Side-chain changes in a nanobody designed against an Hpt domain-containing protein

The target is an Hpt domain-containing protein from Poseidonocella sedimentorum.

Target sequence: MGKVSELRRTECAGLEAAPLEILTRVLDPYQAEEVLCNALEELAVRLGHLERICAARDEAGIRMAASGVSKVAGRLGMIRLVQVAGDLQQSLSNDDQVARAAIEARLMRLGEASLMAFWERQEYGC

Starting nanobody, numbered sequentially along the chain: DVQLVESGGGLVQAGGSLGLSCAASGTIASFNAMGWYRQAPGKQREMVATSMSGDSEFYADSAKGRFTISRDNAKNTVYLQMNSLKPEDTAVYYCNYIQFGRGGRPLSYWGQGTQVTVSS

All structures and binding effects described here are computed predictions, and however plausible, none has been measured.

Changing the nanobody's Asp55 to Asn in CDR2 leaves the ranking essentially unchanged. Both residues only graze target Glu112, so the negative charge appears to matter little. The starting design remains the parent, the best design so far and the basis for the next change.

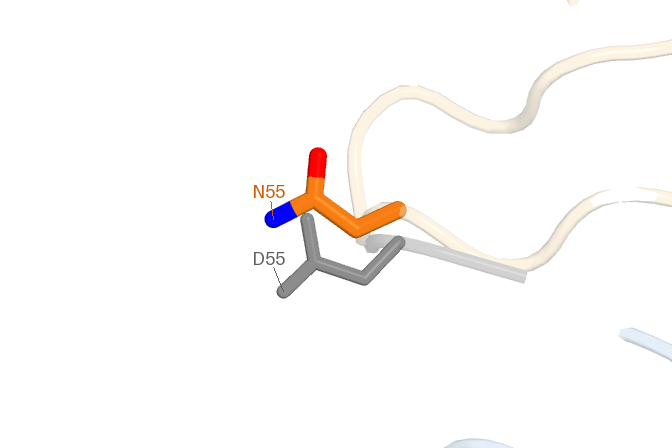
Asp55 to Asn, with the old side chain gray and the new one orange; target residues, blue in these close-ups, are too distant to appear here. The close-ups each come from a single predicted structure, whose polar contacts are dashed; the text goes by what most predictions agree on, which may be fewer bonds.

Ser53 to Met, also in CDR2, has a neutral predicted effect and is not kept. Serine makes no consistent target contact, and methionine merely brushes target Glu51 and Glu112. Elsewhere, new packing against target Leu47, Leu115 and Trp119 may be offset by lost contacts with Met116 and Glu41.

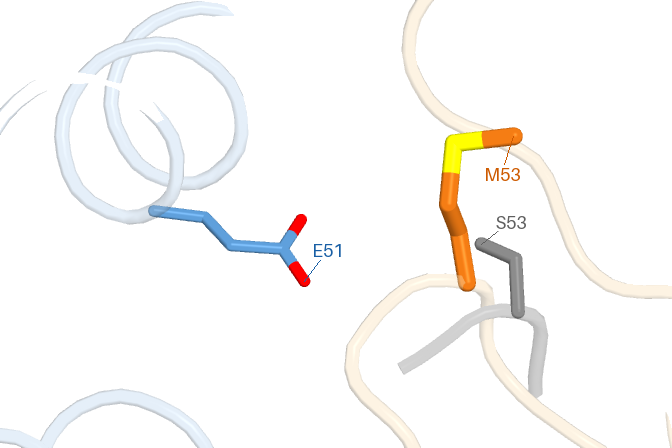
Ser53 to Met, shown with target Glu51.

With Gly103 changed to Asn in CDR3, the variant ranks lower. The glycine lies at the edge of contact with target Glu41, and the variant cannot be placed reliably on the target. The loop may need glycine's flexibility or small size here.

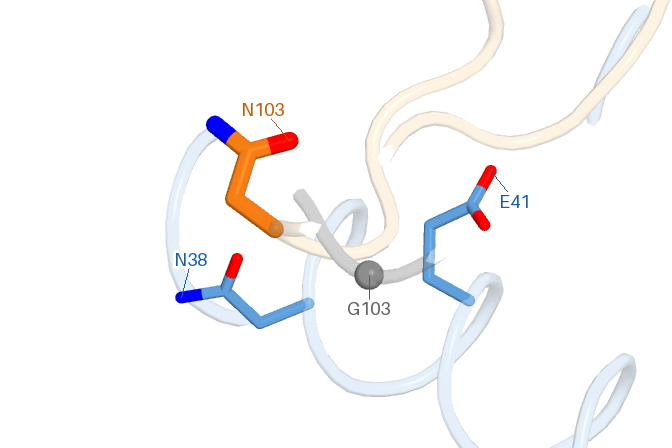
Gly103 to Asn, with the variant overlaid on the parent's pose near target Asn38 and Glu41.

For Ser56 to Gln in CDR2, the predicted effect is negative. Serine rests against target Glu112 and hydrogen-bonds to it through both backbone and side chain. The variant's binding mode is uncertain, but glutamine is plausibly too long to reproduce this close arrangement.

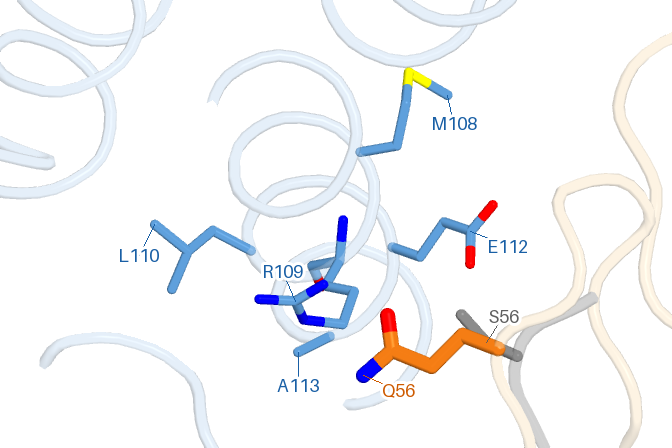
Ser56 to Gln, shown with target Glu112 and its neighbors, including Arg109 and Ala113.

Ala33 to Gly in CDR1 ranks level with the parent and is set aside. A marginal contact with target Met116 gives way to an equally marginal one with Trp119. Other residues gain some contacts and lose others, with no evident net benefit.

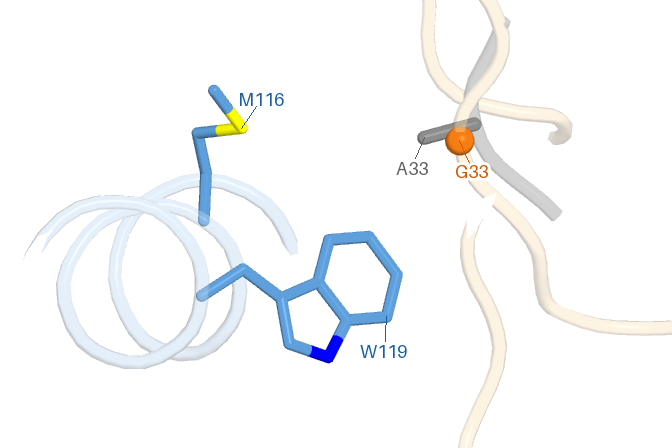
Ala33 to Gly, shown with target Met116 and Trp119.

Changing Gly104 to Glu in CDR3 gives a large predicted gain. Glycine lightly contacts target Cys37, Asn38 and Glu41, whereas glutamate sits near target Glu34, a like charge that would ordinarily repel it. The contacts therefore do not explain the result. This variant becomes the parent.

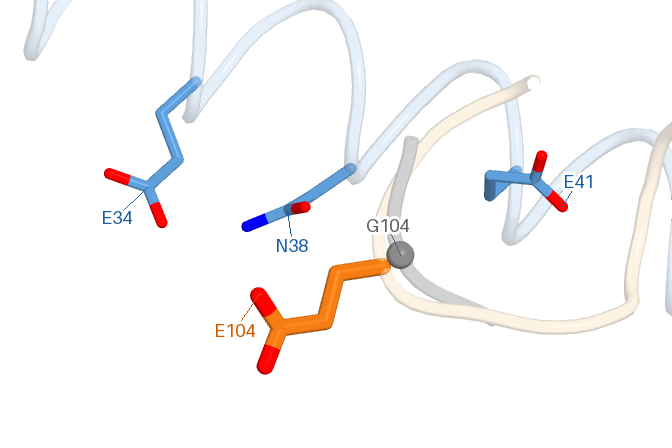
Gly104 to Glu, shown with target Glu34, Asn38 and Glu41.

Pro106 to Tyr, in the same loop, is predicted to destabilize the complex strongly. Proline lies against target Glu41 and Trp119, and the tyrosine variant has no dependable modelled position. The compact ring may both fit this surface and hold CDR3 in shape, roles that a bulky aromatic side chain would fill poorly.

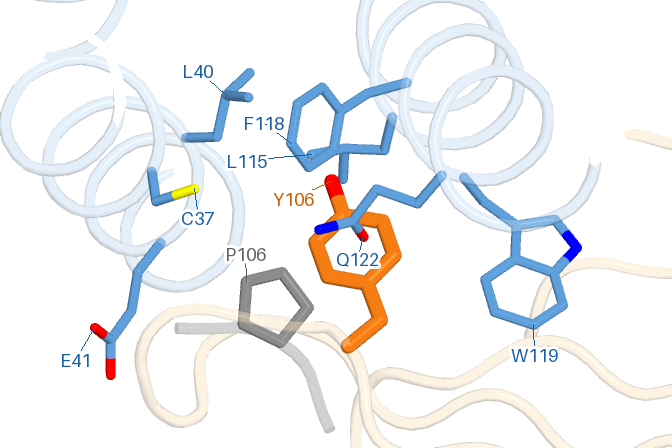
Pro106 to Tyr, among target residues including Glu41, Leu115 and Trp119.

The variant carrying Phe58 to Tyr in CDR2 ranks far lower. Phenylalanine sits against target Ala113, while the variant's placement is unresolved. Tyrosine adds only a hydroxyl, which suggests that this site lacks either room or a partner for a polar group.

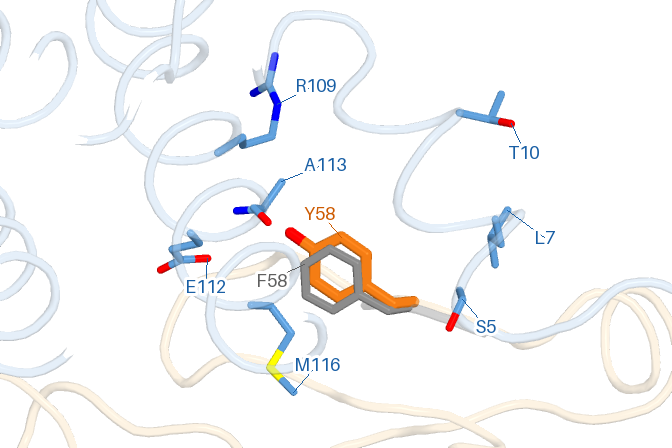
Phe58 to Tyr, among target residues including Ala113 and Met116.

A large predicted loss follows from Ser108 to Asp in CDR3. In the parent, serine makes only slight contact with target Trp119, and the variant yields no trustworthy arrangement. A negative charge may be unwelcome beside this aromatic ring on an acidic surface, although the contacts do not establish a cause.

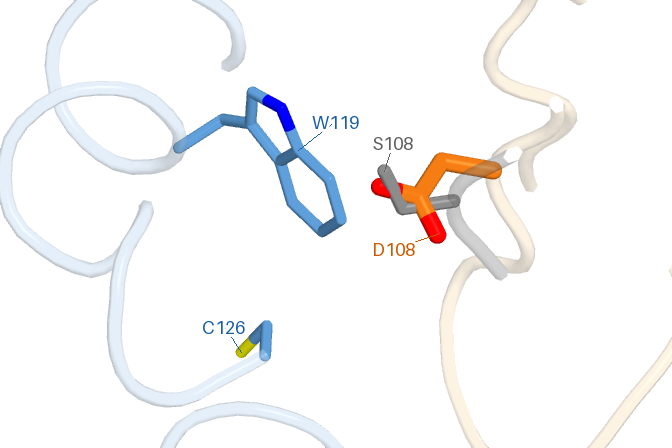
Ser108 to Asp, shown with target Trp119 and Cys126.

Gly54 to Tyr in CDR2 is predicted to stabilize the complex. Glycine offers only a backbone hydrogen bond to target Glu112. Tyrosine keeps it, adds a hydrogen bond to Glu51, and lies against target Glu51, Met108, Arg109 and Glu112. The ring probably covers the nonpolar parts of these long side chains while its hydroxyl meets a carboxylate. The nanobody's Ser53 also gains a backbone bond to target Glu112. Tyr54 joins Glu104 in the new parent.

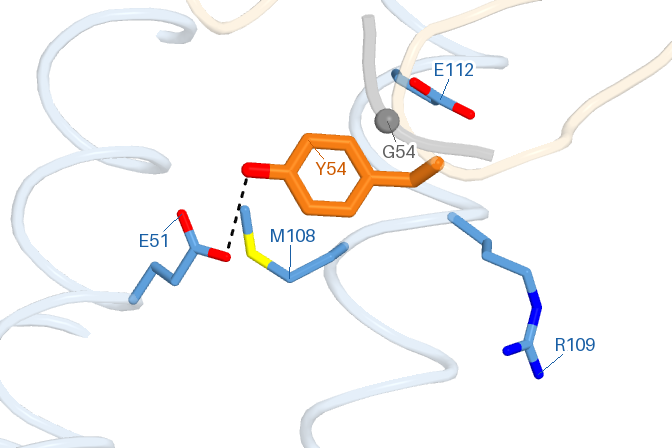
Gly54 to Tyr, shown with target Glu51, Met108, Arg109 and Glu112.

When Tyr54 is changed to Val, the predicted effect is strongly negative. Valine retains the backbone bond and packing at target Glu112 but does not reach Glu51, Met108 or Arg109. The nanobody's Ser53 and Asp55 also lose their backbone bonds to target Glu112. A short, branched hydrophobic group appears to be a poor substitute for the ring.

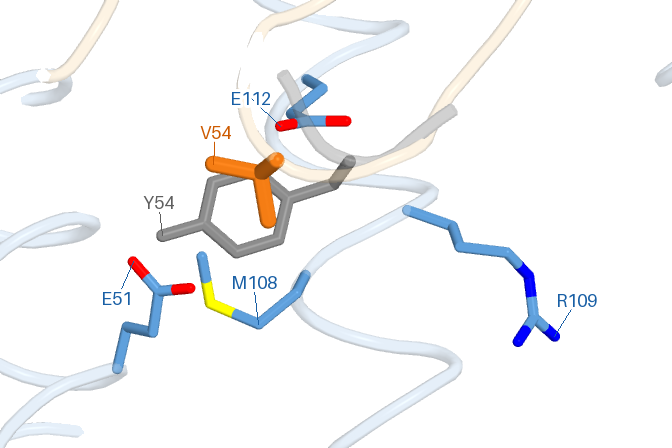
Tyr54 to Val, shown with target Glu51, Met108, Arg109 and Glu112.

Glu104 to Ala ranks far below the parent. Alanine removes the like-charge pairing with target Glu34 and makes the same faint contacts as the original glycine. The nanobody's Phe100 loses contact with target Leu40 and Met116, and its Ala33 also leaves Met116. Simply replacing glycine is thus not enough. Glutamate may act through the loop's conformation, but its advantage remains unexplained.

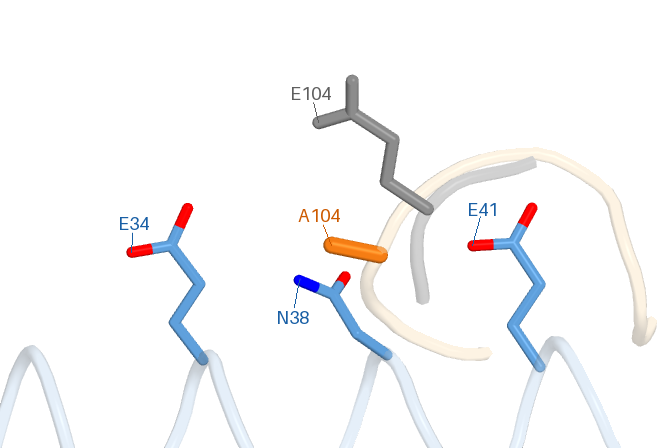
Glu104 to Ala, shown with target Glu34, Asn38 and Glu41.

Tyr54 to Ser produces a large predicted loss. Serine hydrogen-bonds to target Glu112 but gives up the bond to Glu51 and all of the ring's packing. Together with the glycine and valine results, this suggests that the position benefits from tyrosine's reach and broad surface, which a hydroxyl alone cannot supply.

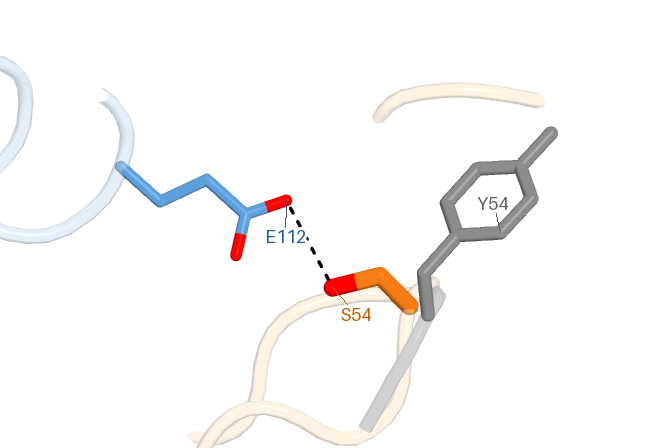
Tyr54 to Ser, with the parent overlaid on the variant's pose beside target Glu112.

Ser53 to His brings no appreciable predicted gain or loss, and the parent stands. Histidine keeps serine's backbone bond to target Glu112 without adding a side-chain interaction. The nanobody's Asn32 gains a backbone bond to that glutamate, while its Asp55 and Ser56 lose theirs.

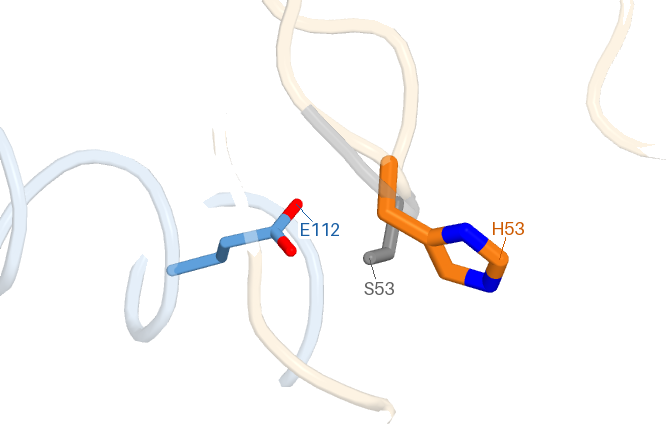
Ser53 to His, shown with target Glu112.

With Ser53 changed to Lys, the variant ranks higher and is carried forward. Lysine preserves the backbone bond to target Glu112 and adds a salt bridge to Glu51. Neither histidine nor, in the earlier parent, methionine forms this bridge, so a positive charge on a long side chain is the likely advantage. The nanobody's Tyr54 no longer lies against target Glu51 but still hydrogen-bonds to it.

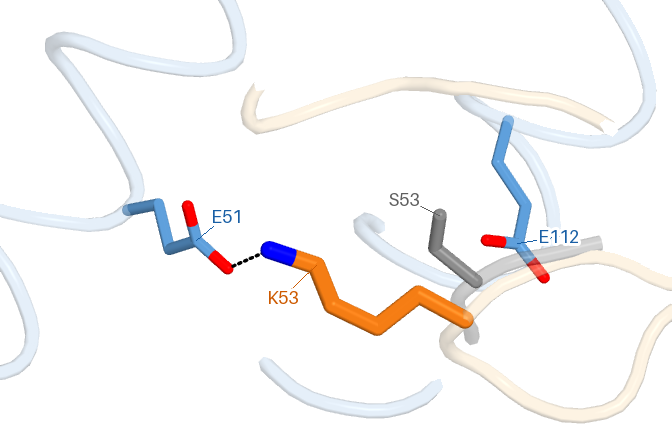
Ser53 to Lys, shown with target Glu51 and Glu112.

The best design overall combines Ser53 to Lys, Gly54 to Tyr and Gly104 to Glu. It ranks far higher than the starting nanobody, and its interface is predicted with confidence.

Final sequence: DVQLVESGGGLVQAGGSLGLSCAASGTIASFNAMGWYRQAPGKQREMVATSMKYDSEFYADSAKGRFTISRDNAKNTVYLQMNSLKPEDTAVYYCNYIQFGRGERPLSYWGQGTQVTVSS

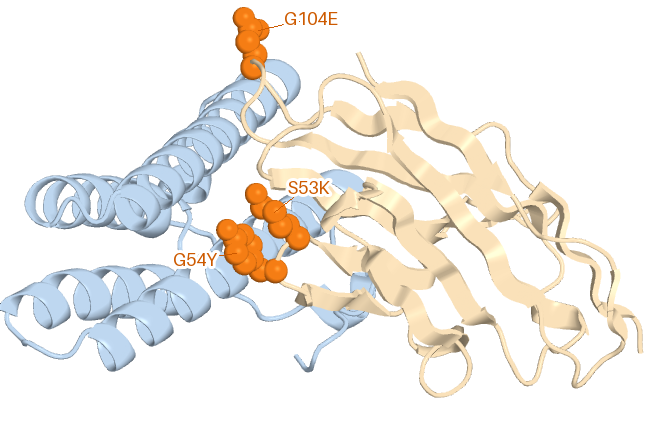
The final complex, with the target pale blue, the nanobody pale orange and the side chains that differ from the start as orange spheres.

The predictions favor a binder that pairs hydrogen-bond donors and positive charges with the target's helical glutamates while covering the hydrophobic surface between them. In CDR2, residues 53 to 56 all bond to target Glu112 through the backbone. The favored side chains are a long cation at 53 for target Glu51, tyrosine at 54 to span target Glu51, Met108, Arg109 and Glu112, and a small hydroxyl at 56. The nanobody's Phe31, Met52, Phe58, Ile98 and Phe100 provide nonpolar cover over target Leu47, Ala113, Leu115, Met116 and Trp119, although only Phe58 among them is varied here.

In CDR3, the backbone of residues 101 to 103 bonds to target Glu41, Arg105 pairs with target Glu33, and Pro106 rests on target Trp119. The predictions favor keeping Gly103 and Pro106, and prefer glutamate at 104 to glycine or alanine despite the nearby like charge. They disfavor small residues at 54, glutamine at 56, asparagine at 103, tyrosine at 58 or 106, and aspartate at 108.